# Mutating a minibinder against a Bacillota dihydrofolate reductase

An arginine projecting from a helix of the target marked this site, with methionine, proline and phenylalanine side chains nearby and more basic residues in the neighbouring loops. The target was dihydrofolate reductase from Bacillota, and the binder was a helical miniprotein of 72 residues. All structures and binding effects described here came from computation, and none was measured.

Target sequence: MKAIVAVNRKWSIGKDGKLLYSLPGDMRFFRETTRNKTVIMGRKTLDSFPEGKPLKNRVNIVISRGNDDRDVIWVRTPADAVKASSDYADTFLIGGSCIYEQLIDFCDEAYVTMIEDNFEGDSFFPNLDERENWELSEKSDAFCENGLTYRFCKYKNNHPKEL

Starting binder sequence: QRKTVNEVFREVSKGVDFDNMSDKDIEAYIKRMKKAVKKNLKSKGDKIQMKQMLFMQFLVLSEEAEKLIEEI

Structure prediction before any mutation:
């Protein structure tokens, strides 16, 4: 299981229920990386998609205490999401902050787009530079879009948690 | 009368078959969206939200389509 996220230098991912940035290169990386894979998300993340519809050409696992008629795999707990993901070879956590915090240590890698900005939002991804067992393993060259500099980083977990 | 980002998205997307669009169909759709945004959405935050929704709506975007979204 892997995580994919865009953060700034404060490890912020959002404010007031909205993402902080719109970067074409990062959105393209997200689409290409998760295409034909499995994604795990909270209900609020699903609801933020256009018309609240699941991501096309992906297996969508949604963590919620309740479900509805949307064409996704509903699970009630983070542990059940990890169990359901065992049927699929490539699984990505895609948010939000609560889901990342609960499941990040079950991941063996994290794809972290690091944006060179210092805005402090109200939702965060765990700071992997300060988290036990996590280390930076890869760092791309810089990209610049919309006046923002960013890099694609990969973090490795040396001791992934198991159920 | 002001419209929300979701109302503008829904109005421009009415009758659109997102699963069967060529690159040219997508580019034409984004051009219609760009006009609707210019008419109905005034805040920078609403424009950013629309860009995010358009990038999420499509699995594959041509370079020209991405440029058109960025002009919003």
């Amino acid at each position: 299981m892997k995580a994919i996220v865009a953060v700034n230098r404060k490890w912020s991912i959002g404010k007031d229920g909205k993402l902080l940035y719109s970067l074409p290169g990062d959105m393209r990386f997200f689409r290409e990386t998760t295409r034909n894979k499995t994604v795990i998300m909270g209900r609020k993340t699903l609801d933020s998609f256009p018309e609240g519809k699941p991501l096309k050409n992906r297996v969508n696992i949604v963590i919620s205490r309740g479900n509805d008629d949307r064409d996704v795999i509903w699970v009630r707990t983070p542990a059940d999401a990890v169990k359901a993901s065992s049927d699929y070879a490539d699984t990505f956590l895609i948010g939000g902050s609560c889901i990342y915090e609960q499941l990040i240590d079950f991941c063996d890698e994290a794809y972290v787009t690091m944006i060179e900005d210092n805005f402090e939002g109200d939702s965060f991804f765990p700071n992997l530079d300060e988290r036990e067992n996590w280390e930076l393993s890869e760092k791309s060259d810089a990209f610049c879009e919309n006046g923002l500099t960013y890099r694609f980083c990969k973090y490795k977990n040396n001791h992934p948690k198991e159920l | 009368q002001r419209k929300t980002v979701n109302e503008v998205f829904r109005e421009v997307s009415k009758g659109v078959d997102f699963d069967n669009m060529s690159d040219k169909d997508i580019e034409a759709y984004i051009k219609r969206m760009k006009k609707a945004v210019k008419k109905n959405l005034k805040s920078k935050g609403d424009k950013i939200q629309m860009k995010q929704m358009l990038f999420m709506q499509f699995l594959v975007l041509s370079e020209e389509a991405e440029k058109l979204i960025e002009e919003i």

That arginine, Arg31, formed hydrogen bonds with the backbone of the binder's Phe55 and Leu59 and a salt bridge with its Glu66. The binder's third helix lay across the site, flanked by contacts from its first and fourth helices. Each candidate was made from the best design so far and compared with it.

## D19E and L59Y

Two binder loop residues changed together: Asp19, which formed a salt bridge with the target's Lys56, and Leu59, whose side chain rested on the target's Asn57. Predicted affinity fell, and the starting design was kept. The complex could not be modelled reliably, so neither the longer acid nor the bulkier ring could be singled out as the cause.

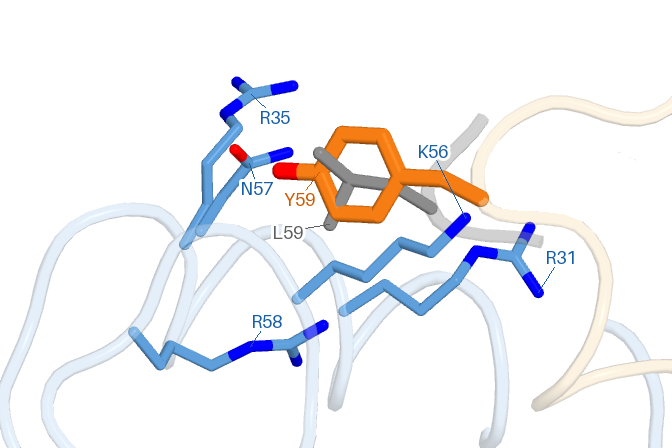
The binder's L59Y mutation, with the old side chain in gray, the new one in orange, and target residues including Arg31, Arg35 and Asn57 in blue. The close-ups each come from a single predicted structure, whose polar contacts are dashed; some don't hold up in repeat predictions, and the text doesn't count them.

## F55I

The binder's Phe55, in the third helix, lay against the target's Pro24 and Met27. Replacing it with isoleucine was predicted to impair binding, and phenylalanine stayed. No dependable binding geometry emerged. Isoleucine is hydrophobic too, but it is shorter and branches close to the backbone, so it may have been unable to cover the same surface as a flat ring.

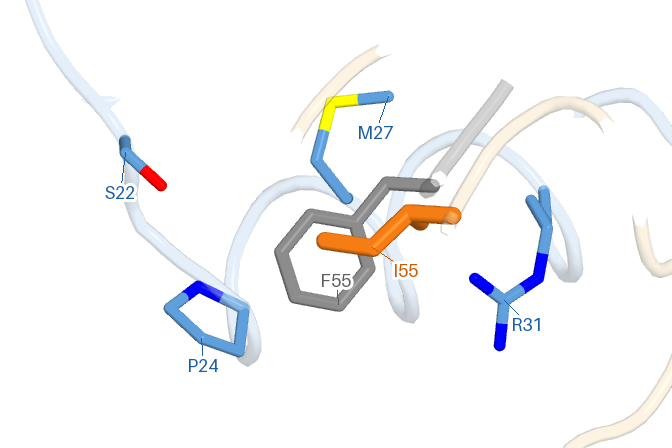
F55I on the binder, beside the target's Ser22, Pro24, Met27 and Arg31.

## Q57Y and L59F

This candidate put rings at the binder's Gln57, which grazed the target's Pro50, and at Leu59, next to the target's Asn57. The pair lowered predicted affinity and was dropped. The binder's placement was too uncertain to read contacts from. Both candidates with an aromatic residue at position 59 had now fared poorly, although each carried a second mutation that could have been responsible.

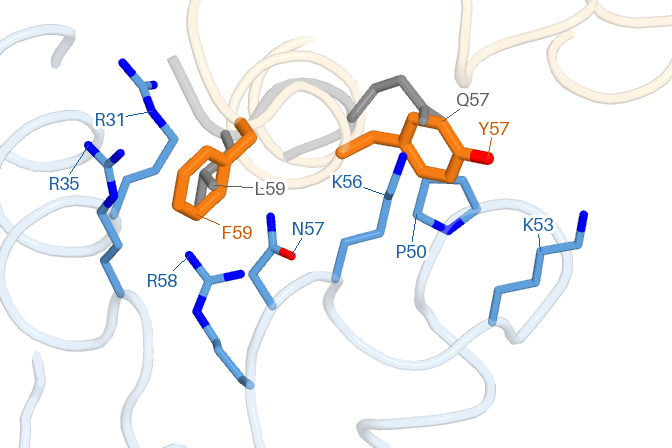
The binder's Q57Y and L59F, with target residues including Arg31, Pro50, Lys56 and Asn57.

## F9Y and L59E

The binder's Phe9, which sat on the target's Pro50 and Glu51, gained a hydroxyl, while Leu59, against the target's Asn57, became an acid. Predicted affinity rose sharply, and both mutations were carried forward.

Tyr9 touched the same residues as before. Glu59 kept the backbone hydrogen bond to the target's Arg31, added one to Arg35, and formed salt bridges with Arg35 and Arg58. Elsewhere, the binder's Ile48 settled onto the target's Leu20 and Tyr21, and its Glu70 hydrogen-bonded to the target's Ser22. A carboxylate between two arginines seemed the likelier source of the gain, though this candidate alone could not separate the mutations.

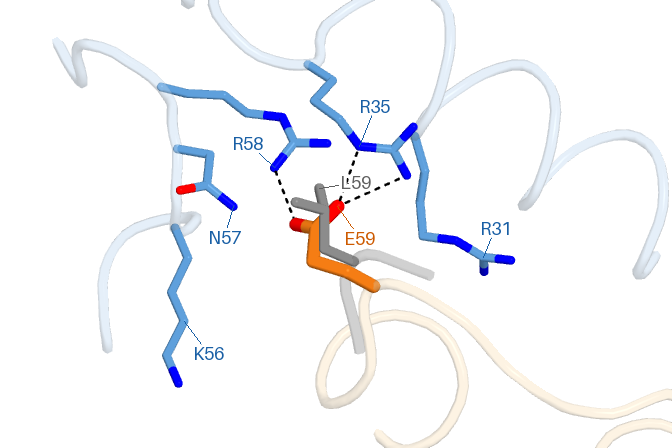
L59E on the binder, among the target's Arg31, Arg35, Lys56, Asn57 and Arg58.

## L61Q

Leu61, in the loop after the binder's third helix, made only glancing contact with the target's Arg31. With glutamine there, predicted affinity fell steeply, so leucine was retained. Gln61 had no consistent partner on the target. The binder's Phe55 lost its hydrogen bond to Arg31, and its Glu59 lost both links to the target's Arg35, despite some new packing elsewhere. Leucine may have been holding the loop in the shape those interactions required.

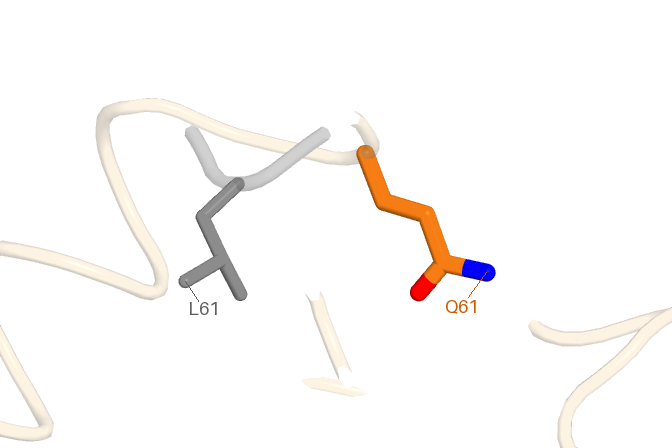
The binder's L61Q, with the old binder laid onto the new pose and no target residue close enough to be drawn.

## F55Y

A hydroxyl was added to the binder's Phe55, the ring covering the target's Pro24 and Met27. This was predicted to improve binding greatly, and the candidate became the best design so far. Tyr55 made the same contacts, including the backbone hydrogen bond to the target's Arg31, while the binder's Glu70 lost its bond to the target's Ser22. The contacts therefore did not explain the gain. Perhaps a ring with a polar tip better suited a partly exposed position.

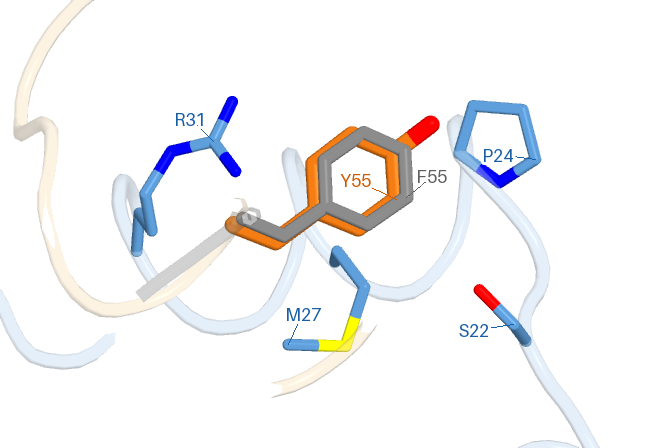
F55Y on the binder, with the target's Ser22, Pro24, Met27 and Arg31.

## V60D

The binder's loop residue Val60, just within reach of the target's Arg35, became aspartate. Predicted affinity was essentially unchanged, and valine stayed. Asp60 did form a salt bridge with Arg35, but that arginine was already paired with the binder's Glu59, and a second acid may only have repaid the cost of shedding its water.

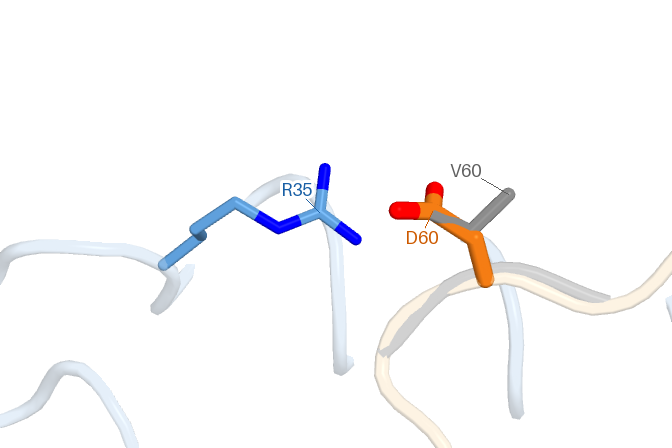
The binder's V60D next to the target's Arg35.

## Y55D

Aspartate next replaced the binder's Tyr55, which lay over the target's Pro24 and Met27 and close to Arg31. Predicted affinity fell a long way, and the mutation was discarded. Asp55 gained a salt bridge with Arg31 and still touched Met27, but it no longer reached Pro24, and the binder's Met56 also came off Met27. An ion pair apparently could not substitute for the broad face of a ring.

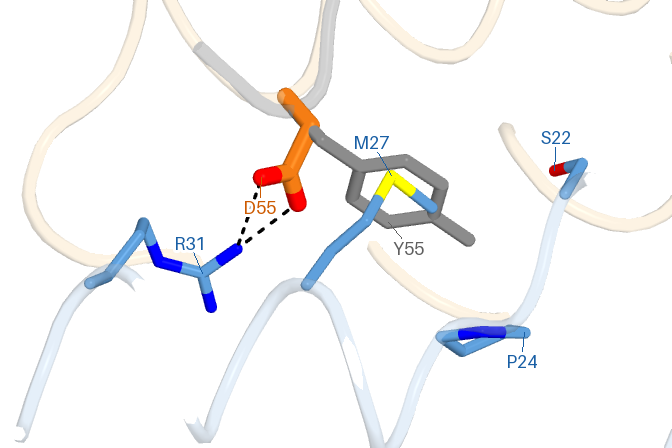
Y55D on the binder, shown with the target's Pro24, Met27 and Arg31.

## M53N

The binder's Met53, in the third helix, leaned on the target's Pro50. Asparagine here was predicted to impair binding and was not kept. Asn53 still touched Pro50, so no lost partner accounted for the result. A short polar amide probably made a poorer cover for the proline ring, and asparagine also tends to destabilize helices.

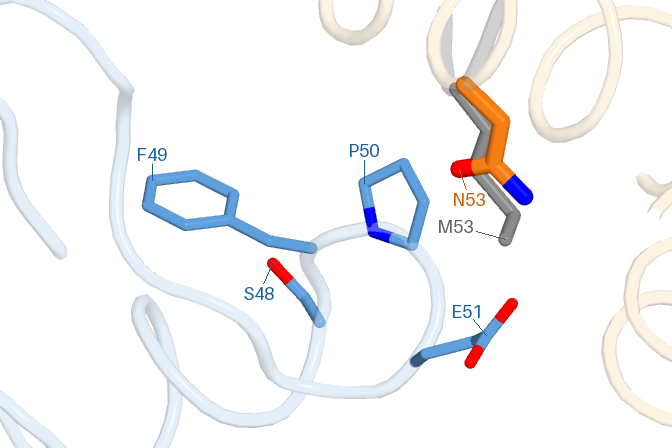
The binder's M53N beside the target's Ser48, Phe49, Pro50 and Glu51.

## M56E

Glutamate replaced the binder's Met56, which lay among the target's Met27, Phe49 and Pro50. The result was a large fall in predicted affinity, and methionine stayed. Glu56 still met Phe49 and Pro50 but not Met27, and the binder's Tyr55 lost its backbone hydrogen bond to the target's Arg31. The likely cost was placing a charge in nonpolar surroundings with nothing to neutralize it.

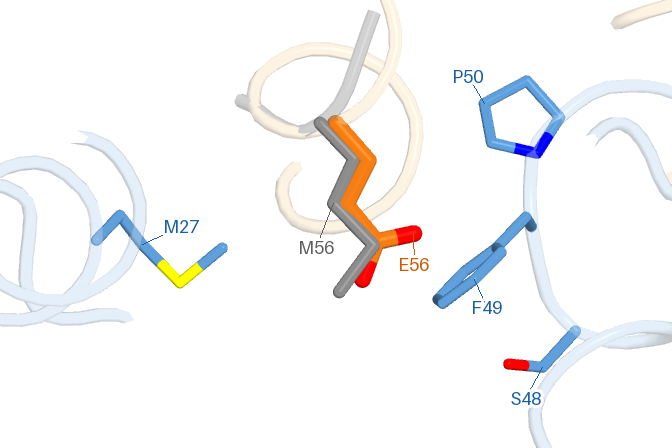
M56E on the binder, among the target's Met27, Ser48, Phe49 and Pro50.

## Q52R

The binder's Gln52, in the third helix, touched the target's Leu19 and hydrogen-bonded to the backbone of its Tyr21. Arginine left predicted affinity about where it was and was not adopted. Arg52 preserved both interactions and also reached the target's Ser22 and Met27. The extra packing may have been offset by the cost of partly burying a charge.

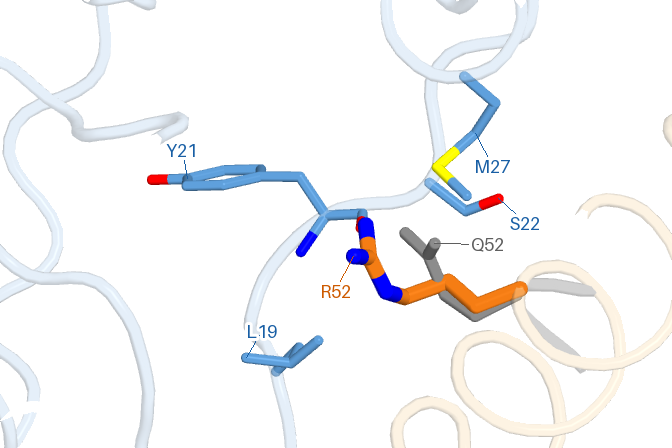
The binder's Q52R with the target's Leu19, Tyr21, Ser22 and Met27.

## M53E

The binder's Met53, on the target's Pro50, was changed this time to glutamate. Predicted affinity fell sharply, and methionine was again retained. Glu53 kept the proline contact, while the binder's Ile48 slipped off the target's Leu20. Together with the asparagine result, this suggested a preference for a nonpolar side chain. Repulsion from the target's nearby Glu51 may have added to the penalty.

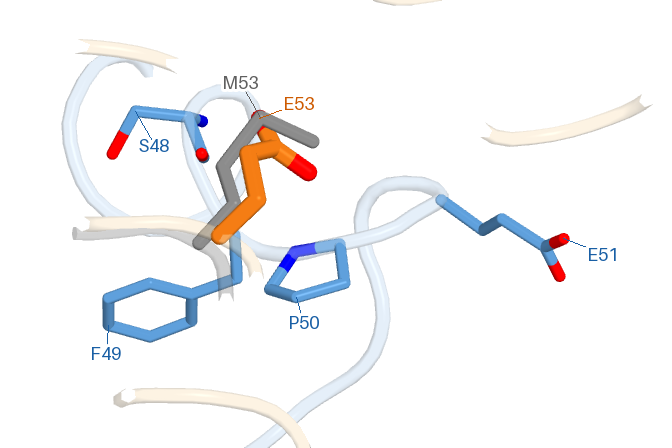
M53E on the binder, alongside the target's loop from Ser48 to Glu51.

## G45E

Gly45, early in the binder's third helix, only brushed the target's Lys18. Introducing glutamate had no clear effect on predicted binding, so glycine remained. Glu45 stayed at the fringe of Lys18 without forming a salt bridge, and the binder's Ile48 lost contact with the target's Leu20. The acid probably remained mostly in solvent.

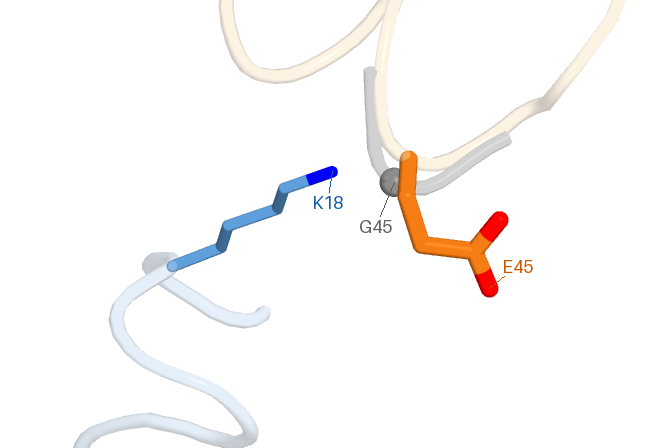
The binder's G45E near the target's Lys18.

## Q52F

Phenylalanine took the place of the binder's Gln52, with its contact to the target's Leu19 and its hydrogen bond to the Tyr21 backbone. Predicted affinity rose, making this the best design so far.

The hydrogen bond was gone, but the ring fitted among the target's Leu19, Met27, Ser48 and Phe49. The binder's Ile48 now reached Leu19, and its Gln49 and Glu70 hydrogen-bonded to the target's Ser48 backbone and Ser22, respectively, although its Met56 left Met27. Filling this largely nonpolar hollow with an uncharged ring seemed to be worth more than the polar bond that glutamine and arginine had made.

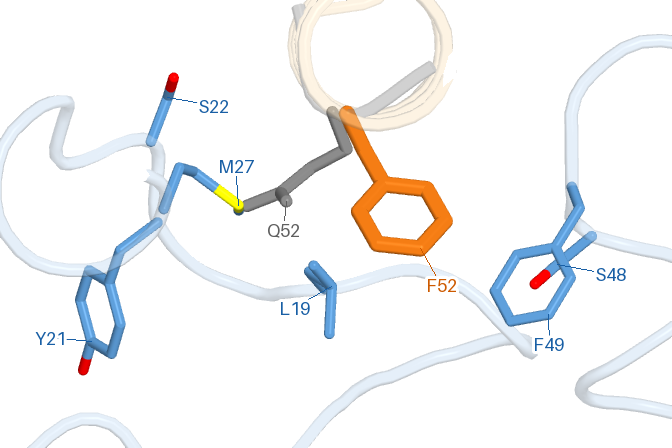
Q52F on the binder, with target residues including Leu19, Met27, Ser48 and Phe49.

## L41G

The binder's Leu41 sat in a loop and had no lasting contact with the target. Predicted affinity held level when it became glycine, and the mutation was not carried forward. Gly41 was equally uninvolved, as might be expected away from the interface. The hydrogen bond from the binder's Gln49 to the target's Ser48 disappeared, suggesting that it contributed little.

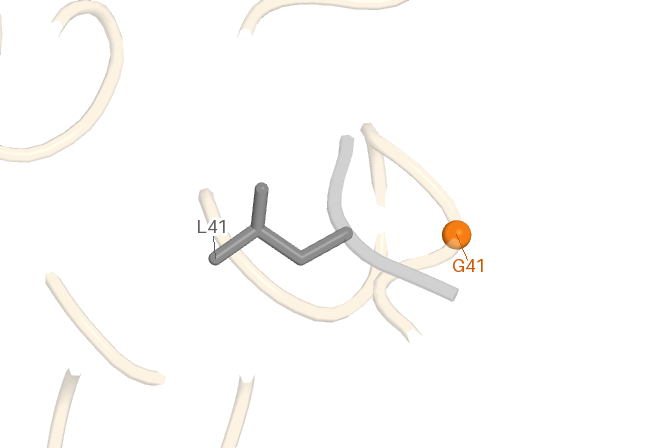
The binder's L41G, with no target residue near enough to be drawn.

## L61S

Serine was tried at the binder's Leu61, on the margin of the target's Arg31. It was predicted to impair binding severely and was rejected. Ser61 still skimmed Arg31, and the binder's Met56 and Glu59 now leaned on that arginine too. However, Met56 lost the target's Leu55, and Glu59 lost its backbone hydrogen bond to the target's Arg35. Both polar replacements had thus disturbed Glu59, which supported a structural role for the leucine.

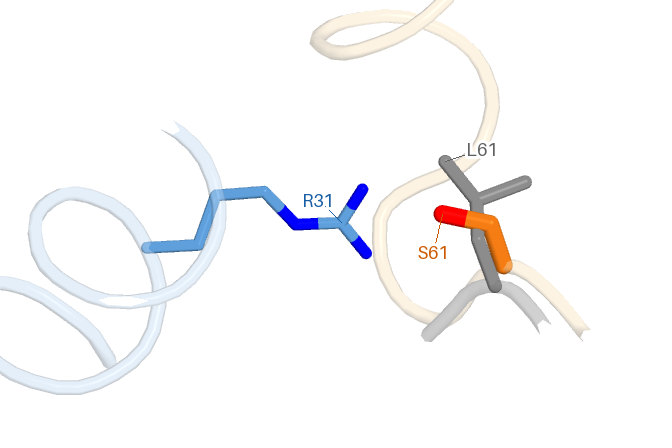
L61S on the binder, beside the target's Arg31.

## Q57W

Tryptophan replaced the binder's Gln57, which lay at the edge of the target's Pro50. Predicted affinity fell by a wide margin, and glutamine stayed. Trp57 rested on the target's Lys53 and Lys56, and the binder's Val5 and Asn6 gained contacts with the target's Pro50 and Glu51. Meanwhile, the binder's Gln49 and Phe52 parted from the target's Ser48, and its Lys51 from the target's Ser22. The bulky indole may have tipped the binder out of its preferred seat, which would also fit the earlier candidate carrying Q57Y.

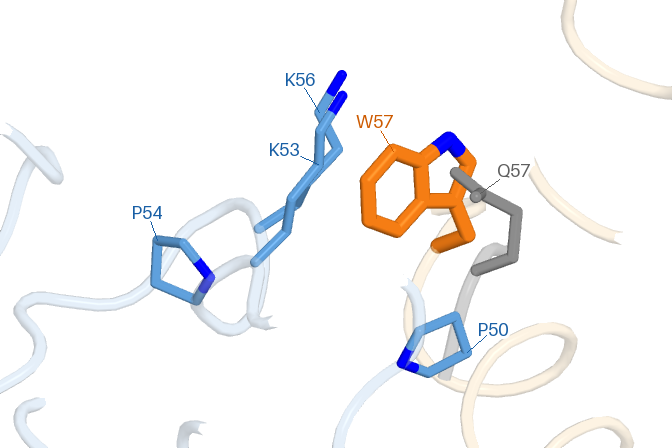
The binder's Q57W with the target's Pro50, Lys53, Pro54 and Lys56.

## G45Y

The binder's Gly45, scarcely in contact with the target's Lys18, became tyrosine. Predicted binding was much the same, and the mutation was left out. The ring lay against the target's Lys18 and Leu20, but contacts on this rim seemed to count for little, since glycine, glutamate and tyrosine all performed alike.

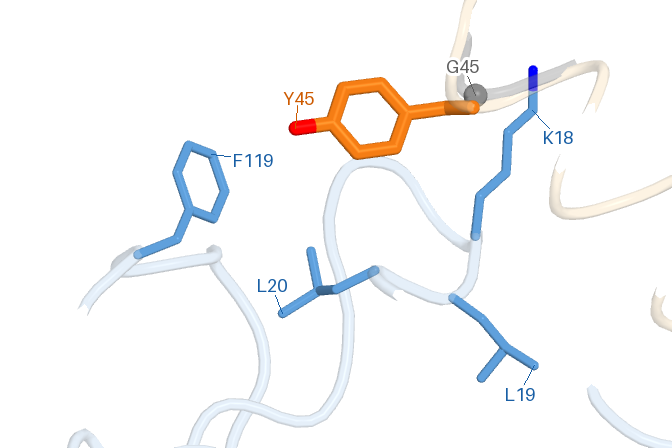
G45Y on the binder, with the target's Lys18, Leu19, Leu20 and Phe119.

## Y9F

The binder's Tyr9, over the target's Pro50 and Glu51, was returned to phenylalanine. Predicted affinity hardly moved, and tyrosine was kept. Phe9 made the same contacts, so the hydroxyl appeared dispensable. This pointed to L59E as the source of the earlier joint gain, although the surrounding design had since changed.

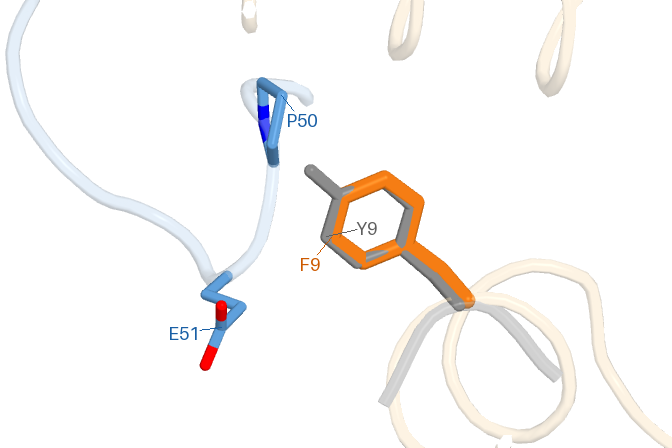
The binder's Y9F against the target's Pro50 and Glu51.

## F9Y, Q52F, F55Y and L59E together

The best design overall was the one obtained with Q52F, which also carried F9Y, F55Y and L59E. Its predicted affinity was far above that of the starting design, and its interface was modelled with confidence.

Final binder sequence: QRKTVNEVYREVSKGVDFDNMSDKDIEAYIKRMKKAVKKNLKSKGDKIQMKFMLYMQFEVLSEEAEKLIEEI

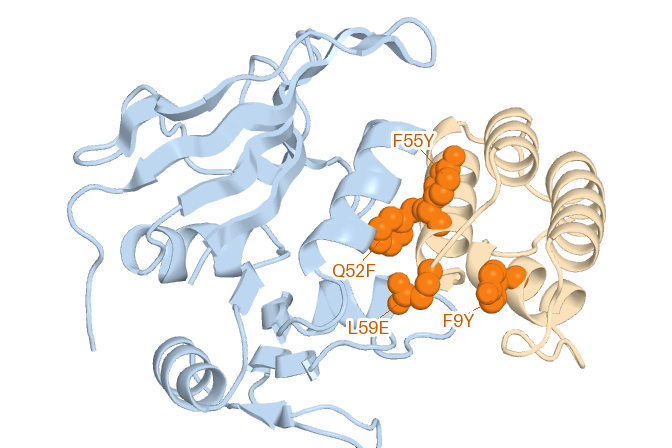
The whole final complex, with the target in pale blue, the binder in pale orange, and side chains that differ from the start as orange spheres.

The predictions favored a nonpolar face on the binder's third helix: phenylalanine at 52 between the target's Leu19, Met27 and Phe49, tyrosine at 55 over its Pro24 and Met27, and methionines at 53 and 56 around its Pro50. Beside that face, they favored glutamate at binder position 59, paired with the target's Arg35 and Arg58, and leucine at 61, probably to support the loop. Either ring served at binder position 9. The binder's Asp19, Asp46 and Glu66 formed further salt bridges, though none was tested alone.

The predictions argued against polar replacements at binder positions 53 and 61, acids at 55 and 56, loss of the ring at 55, and a bulky aromatic at 57. Extra contacts from positions 45 and 60 brought no clear predicted benefit. On this arginine-rich site, an added acid was favored only where it met basic side chains not yet paired with the binder and left the nonpolar centre intact.